Mutating an antibody Fv against a Tlp homolog

Our target is the protein Tlp homolog from Bacillota: MKNKPDDRTNNVDRIQHNITNNIKNINLAEEMIKKTDDEKTKKTLIEKNKRRKNSLNSMKAEIKDEAIDKKNGYQ

Our starting antibody Fv, numbered sequentially along each chain, is: VH: QVQLQESGPGLVKPSETLSLTCTVSGFSVSTSFWHWVRQAPGKGLEWLGVIYNGGSAAYNTPFTSRLTISVDTSKNQFSLKLSSVTAADTAVYYCAREDLFYLQHWGQGTLVTVSS VL: EIVLTQSPDFQSVTPKEKVTITCRASQSVGLLLHWYQQKPDQSPKLLIKHASTLQSGIPSRFSGSGSGTDFTLTINSLEAEDAATYYCQQDDISTSTFGQGTKLEIK

Predicted starting complex, target first:
Amino acid sequence: MKNKPDDRTNNVDRIQHNITNNIKNINLAEEMIKKTDDEKTKKTLIEKNKRRKNSLNSMKAEIKDEAIDKKNGYQ
Amino acid sequence: QVQLQESGPGLVKPSETLSLTCTVSGFSVSTSFWHWVRQAPGKGLEWLGVIYNGGSAAYNTPFTSRLTISVDTSKNQFSLKLSSVTAADTAVYYCAREDLFYLQHWGQGTLVTVSS
Amino acid sequence: EIVLTQSPDFQSVTPKEKVTITCRASQSVGLLLHWYQQKPDQSPKLLIKHASTLQSGIPSRFSGSGSGTDFTLTINSLEAEDAATYYCQQDDISTSTFGQGTKLEIK
């Protein structure tokens, strides 16, 4: 497949990048939650992290077939 | 605390269907992604498939024609059926719970032997 | 299918030594590479998630690194209880695979 300037290659890279960034943010927030004494800050971080986790799970369920096609075609 | 327990027959005859159930406690089966993984004696881990929220499933390519994974939300269980088994399907079968792309919780495994 | 190749297949190690196990993916998996420990007659146990994040309750002598295609699990000061088989696992969003495993034994 030679779709380098095509949206498909950019979409796979964007999807992996987005997933990676969200995972980094989730893990960073979990470390901050462990260290935080302020209950309001802790609650805010937990709720934001819950939304990130839900978004990733929904994303995985919805994009599985498209992501497979792009990876199989990538060189 | 999330706990997973495999159950089903330990002995299955060749050409028949291997059927296993994973009973989930401490978590709703409808709020995670659920996997089956197996390990033949003396061999490595082999991923079989996953069932997602909403009931869709994905399977490891060699198993797409023989494997079905399903969910029973009323019993908080998910299941595996593997048809047309041979001795090569003898293994310990594990169920596992996915969180964020990794398998966080595992059952203790159940040995299934395919023999006459 | 993404193939994960671990190295070495087997290693005999001395306590307190540093141990390095590698996992190479045939295609990029980003950070979606996880490490599991399995002792005889036990279920696998998650050690490292997302390439480098230590799972809760796992000793700090375990660490992971890498992204894309090349990943490393390190045990910085081997304990006798670390004798086990280690597996890497990837998730390409839809399907998953495991490496073939690396068995560590104590000298």

Every structure and binding change we discuss is a computational prediction, not an experimental observation.

We begin with light-chain T53L/D92H/I93Y, which is predicted to be harmless, though no help. Neither this candidate nor the starting design can be placed reliably on the target, so we have no contacts to compare. The starting design remains the running best.

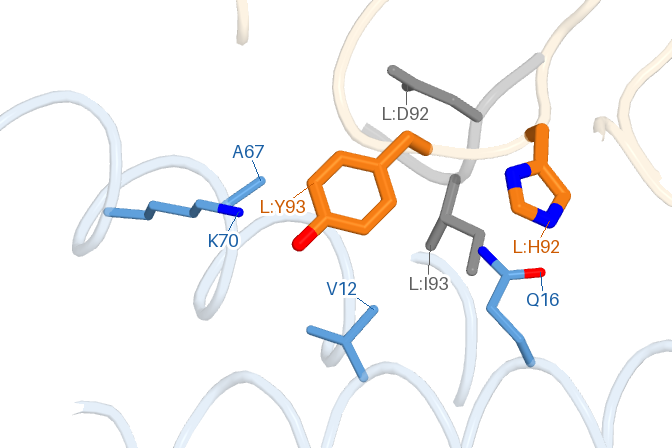
Light-chain I93Y and D92H near target V12, Q16, A67 and K70, with the old binder laid onto the new pose, old side chains in gray, new ones in orange and target residues in blue. These views use one predicted model apiece and draw its polar contacts as dashes; the description keeps to bonds found in a majority of the models.

Next comes heavy-chain F33H/F101Q with light-chain S94F. Predicted binding is reduced. The heavy-chain loops trade phenylalanines for polar residues while the light chain gains one, but without a dependable pose we cannot say which change matters.

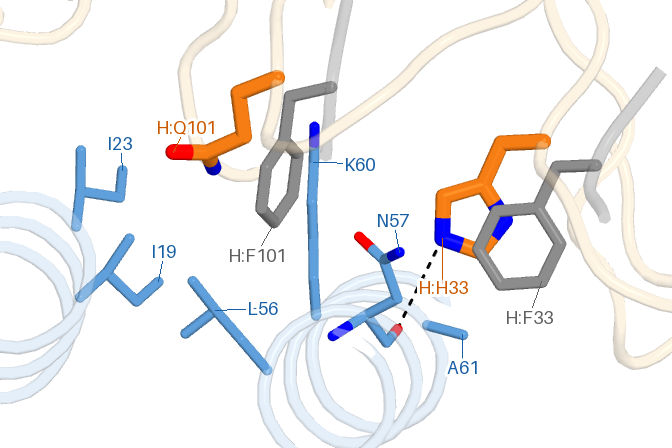
Heavy-chain F101Q and F33H with target I19, I23, L56, N57, K60 and A61.

Heavy-chain Y52D with light-chain D92L/S94E is predicted to be harmful. It removes an aromatic ring and redistributes negative charge across the loops. The placement stays uncertain, so contacts offer no explanation.

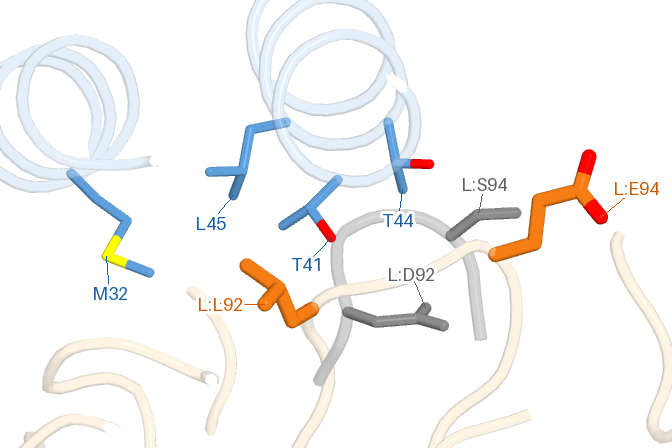
Light-chain D92L and S94E near target M32, T41, T44 and L45, with the old binder laid onto the new pose.

Now take heavy-chain F33Q/E98S with light-chain D92V. Predicted binding is reduced relative to the start. A ring and two acidic side chains are gone, and again no trustworthy complex emerges.

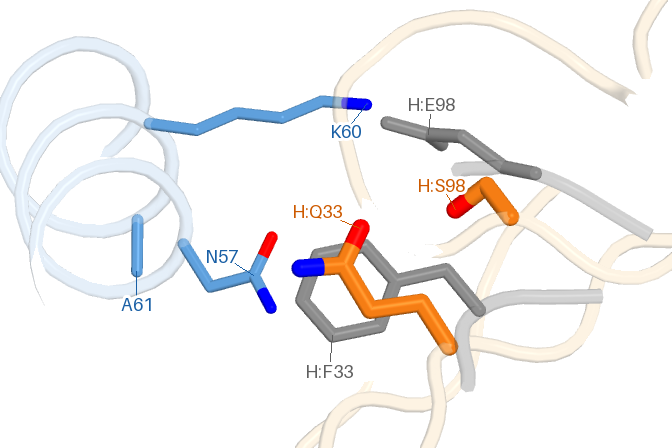
Heavy-chain F33Q and E98S beside target N57, K60 and A61.

The next candidate pairs heavy-chain Y52D with light-chain D92Q/I93L, and is predicted to be harmful. Aspartate at heavy-chain 52 has now featured in two setbacks, but always with other mutations and an unresolved pose, so we cannot single it out.

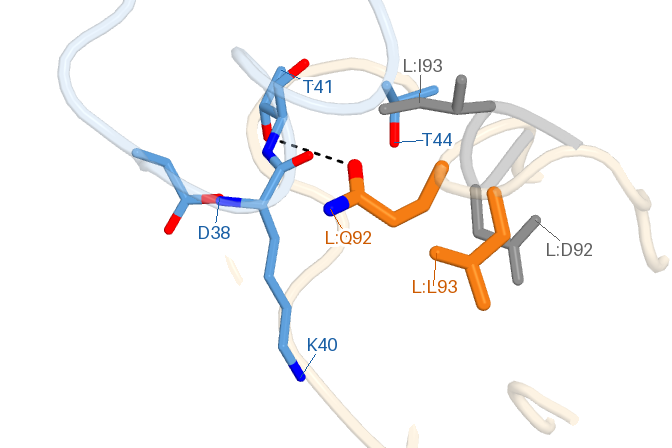
Light-chain I93L and D92Q near target D38, K40, T41 and T44, with the old binder laid onto the new pose.

What about heavy-chain Y52F/E98D? Predicted binding is reduced. Both mutations are conservative, one removing a hydroxyl and the other shortening an acid, and there is no reliable interface to account for the loss. We are still working from the starting design.

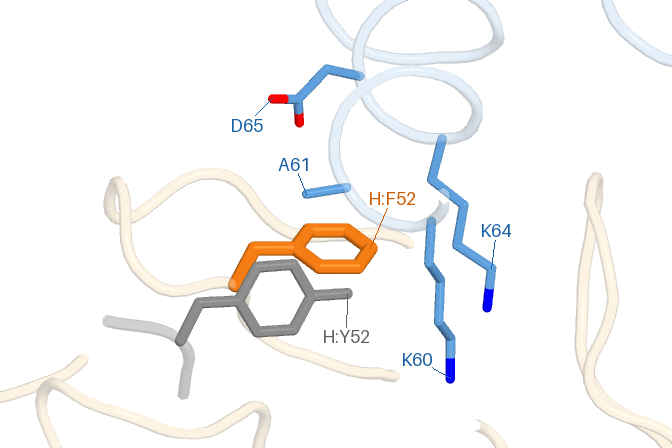
Heavy-chain Y52F with target K60, A61, K64 and D65.

We turn to light-chain T53V/I93F, which is predicted to be helpful. For the first time, the antibody settles into a well-defined position, against a helical surface of the target. Light-chain V53, in CDR-L2, rests against target N27, and light-chain F93, in CDR-L3, nestles among target Q16, I19 and I63.

A broad nonpolar ring plausibly suits those isoleucines, though the two mutations share the credit. Recall that leucine and tyrosine at these positions, alongside light-chain D92H, brought no gain, so a ring at 93 is no guarantee. We carry both mutations forward as the running best.

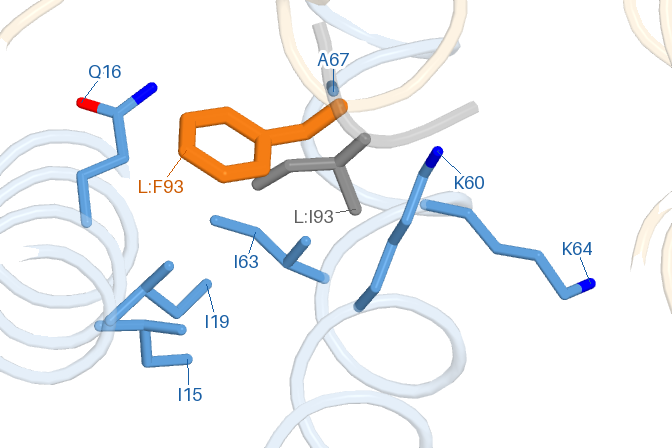
Light-chain I93F among target I15, Q16, I19, K60, I63, K64 and A67.

On that background comes heavy-chain Y52Q with light-chain H50I/D92F. Predicted binding is reduced, and the pose becomes uncertain again. In the running best, heavy-chain Y52 lies against target K64, light-chain H50 meets target I23, and light-chain D92 just grazes target A67. Replacing the rings at 52 and 50 may take away useful packing, and we keep none of these mutations.

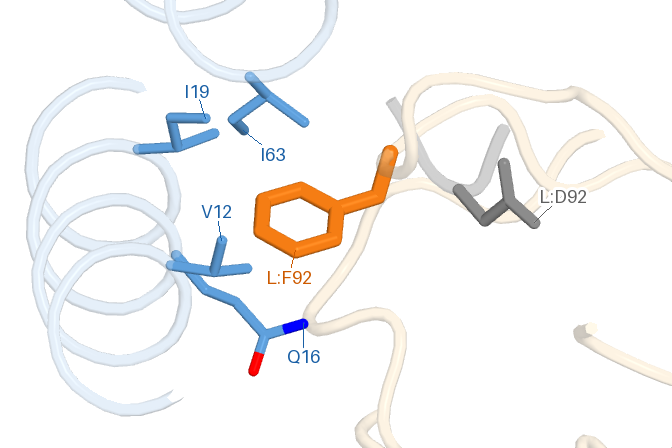
Light-chain D92F with target V12, Q16, I19 and I63.

Heavy-chain S56Q/L100H with light-chain D91E is predicted to be harmful. Beforehand, heavy-chain L100 in CDR-H3 sits against target I26, K53 and L56, light-chain D91 forms a salt bridge with target K60, and heavy-chain S56 only brushes target K64. Afterwards we have no reliable placement. Histidine may be too polar for the leucine's patch, or the longer acid may fit the salt bridge poorly. The running best stands.

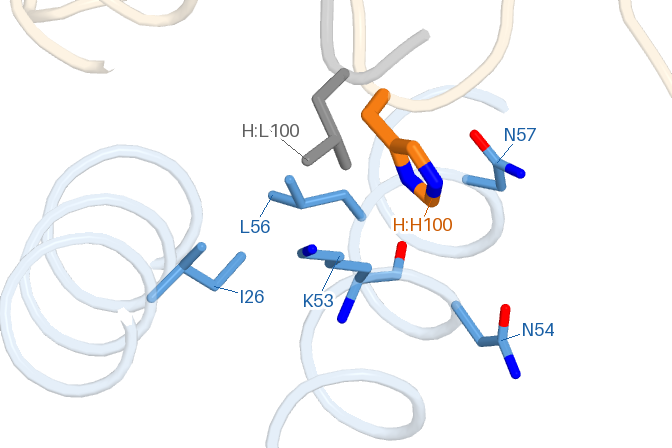
Heavy-chain L100H beside target I26, K53, N54, L56 and N57.

Now consider heavy-chain Y52F/A58K/L100M. Predicted binding is greatly improved. In CDR-H2, heavy-chain F52 keeps the tyrosine's contact with target K64 and adds K60 and A61. Where alanine hardly reached target I68, heavy-chain K58 lies along K64, D65 and I68 and forms a salt bridge with D65. Heavy-chain M100 covers the same target residues as the leucine did.

The pose also shifts. Heavy-chain D99 gains a salt bridge with target K53, while packing is lost between heavy-chain E98 and target K60, and between light-chain L31 and target T20 and K24. Broader packing and new charge pairs probably outweigh those losses, but no mutation is isolated, and Y52F appeared earlier in an unfavorable pair. All three enter the running best.

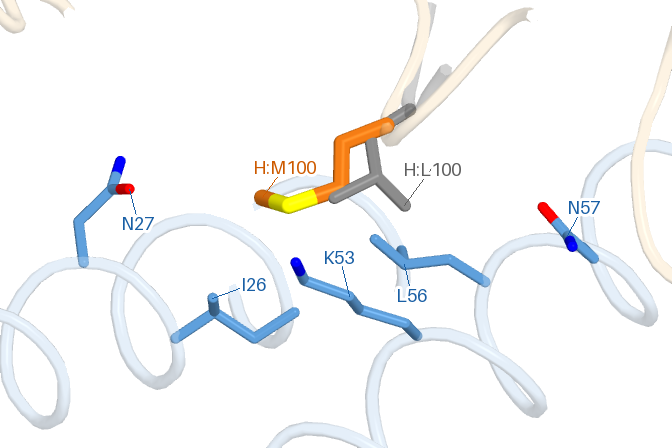
Heavy-chain L100M with target I26, N27, K53, L56 and N57.

Next is heavy-chain K58A with light-chain F93S, a pair predicted to be very harmful. The model can no longer place the antibody with confidence. Alanine cannot supply the lysine's salt bridge to target D65, and a small polar serine is unlikely to cover target I19 and I63 as the ring did. Either loss could contribute, and both mutations are discarded.

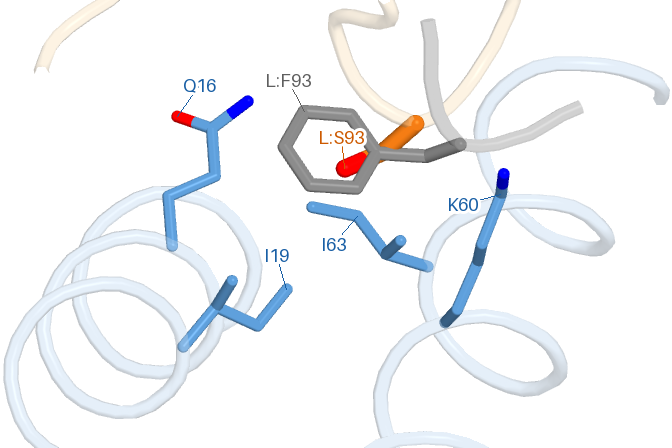
Light-chain F93S beside target Q16, I19, K60 and I63.

With heavy-chain T31D/Y102S and light-chain G30H, predicted binding is improved. Heavy-chain 31 only skims target N57 before and after, and heavy-chain 102 has no persistent contact in either form. Light-chain H30, in CDR-L1, now brushes target Q16, which the glycine did not, and light-chain V53 regains its contact with target N27. These small differences do not clearly explain the gain, but this candidate becomes the running best.

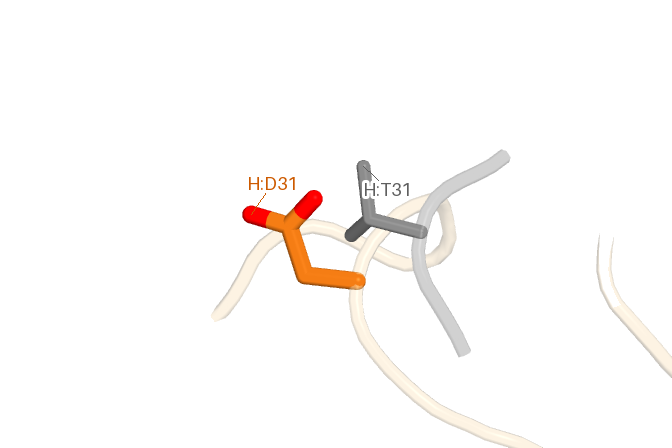
Heavy-chain T31D, with no target residue close enough to be drawn.

Then we have heavy-chain K58M with light-chain V53Y/S94D. Predicted binding is sharply reduced, although the contacts look attractive. Heavy-chain M58 keeps the contact with target K64 and adds I68, and light-chain Y53 still meets target N27. Light-chain 94 goes from grazing target K60 and K64 to a backbone hydrogen bond with K64 and a salt bridge with K71. Light-chain D91 also gains a salt bridge with target K64.

Against that, heavy-chain F52 loses target K60, and heavy-chain 58 gives up its positive charge. The contacts do not explain so large a drop, which reminds us that added salt bridges need not make a better design. We keep the running best.

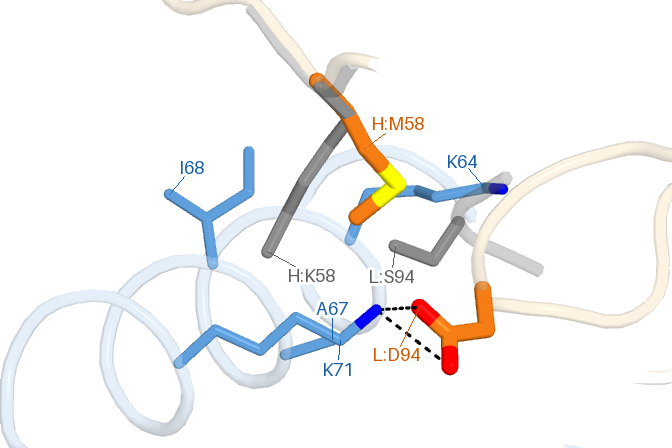
Heavy-chain K58M and light-chain S94D near target K64, A67, I68 and K71, with the old binder laid onto the new pose.

Heavy-chain F52E/S56W with light-chain H30V is predicted to be strongly harmful, and leaves the pose unresolved. The heavy-chain F52 ring had spanned target K60, A61 and K64. Glutamate might seem a natural partner for lysines, but their long hydrocarbon stems may favor a ring here. The bulky tryptophan and the valine, which replace glancing contacts with target K64 and Q16 respectively, could also contribute. Nothing is carried forward.

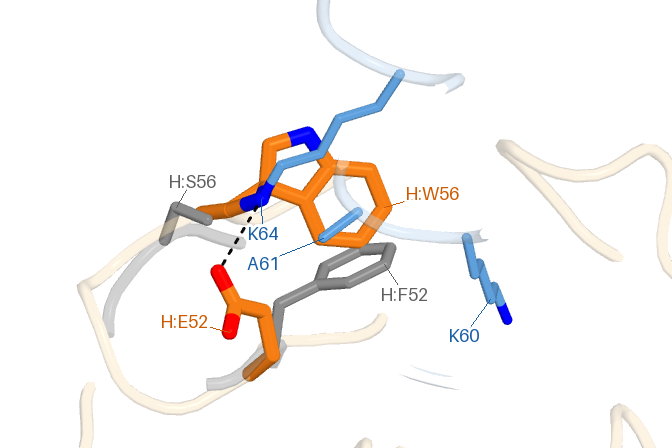
Heavy-chain F52E and S56W with target K60, A61 and K64.

Now take light-chain L32R/T95S. This pair is predicted to be helpful. The leucine in CDR-L1 scarcely reached target I23, whereas the arginine forms a hydrogen bond with target Q16. Light-chain H30 now also presses against Q16 and hydrogen-bonds to it, and light-chain F93 adds a contact with target K60. Light-chain 95 has no lasting contact before or after. Better polar pairing around the glutamine is a reasonable explanation, though an indirect effect of T95S remains possible. Both join the running best.

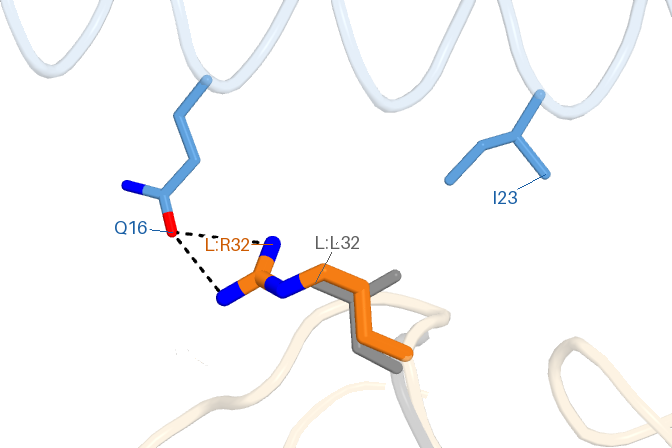
Light-chain L32R with target Q16 and I23.

Next comes heavy-chain F33D/F101Y with light-chain V53T. Predicted binding is greatly reduced, and no dependable pose remains. In the running best, heavy-chain F33 in CDR-H1 leans on target N57 and K60, heavy-chain F101 in CDR-H3 sits among target I19, I23, L56 and K60, and light-chain V53 meets target N27. Each mutation puts a polar group where a nonpolar side chain was packing, which may be the cost, though we cannot apportion it. The running best is unchanged.

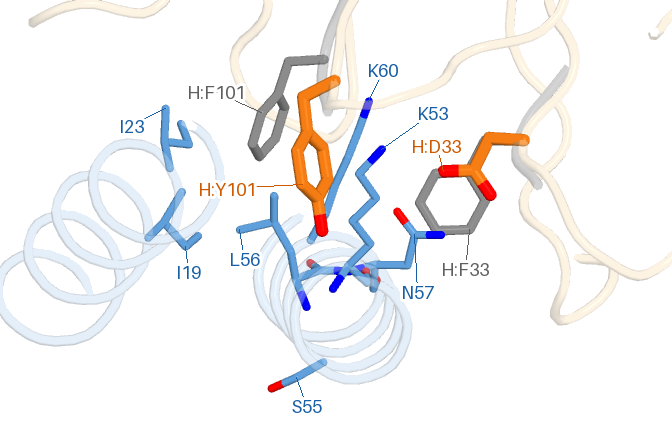
Heavy-chain F101Y and F33D near target I19, I23, L56, N57 and K60, with the variant laid onto the earlier design's pose.

The best design overall therefore carries heavy-chain T31D/Y52F/A58K/L100M/Y102S and light-chain G30H/L32R/T53V/I93F/T95S, and its predicted binding is greatly improved over the start. Here is its sequence: VH: QVQLQESGPGLVKPSETLSLTCTVSGFSVSDSFWHWVRQAPGKGLEWLGVIFNGGSAKYNTPFTSRLTISVDTSKNQFSLKLSSVTAADTAVYYCAREDMFSLQHWGQGTLVTVSS VL: EIVLTQSPDFQSVTPKEKVTITCRASQSVHLRLHWYQQKPDQSPKLLIKHASVLQSGIPSRFSGSGSGTDFTLTINSLEAEDAATYYCQQDDFSSSTFGQGTKLEIK

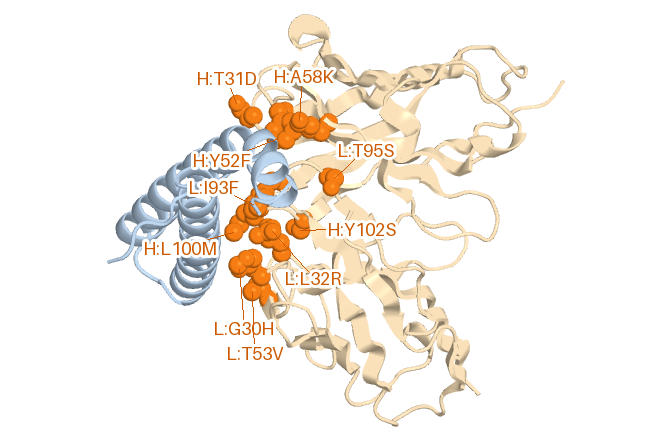
The whole final complex, with the target in pale blue, the binder in pale orange and side chains that differ from the start as orange spheres.

So what does this target want from a binder? The predictions favor a nonpolar center, with heavy-chain M100 and F101 and light-chain F93 covering target I19, I23, I26, L56 and I63. Beside it they favor phenylalanines at heavy-chain 33 and 52, lying along the target helix from N57 to K64, and smaller nonpolar residues at light-chain 31 and 53, against target T20, K24 and N27.

Around that packing, the favored design matches charges. Heavy-chain E98 and light-chain D91 pair with target K60, heavy-chain D99 with target K53, and light-chain D92 with target K71. Heavy-chain K58 answers target D65, and light-chain framework K49 answers target E30. Hydrogen bonds run from light-chain H30 and R32 to target Q16, and from light-chain H50 to target N27, while the small light-chain S94 rests against target K64.

The predictions disfavor candidates that make the main packing residues more polar, remove the lysine at heavy-chain 58, or alter the acids at heavy-chain 98 and light-chain 91. Nor do they support adding an acid simply because a target lysine is near. Since the mutations always came in groups, these are patterns across candidates, and they point toward keeping the center nonpolar and placing matched polar partners around it.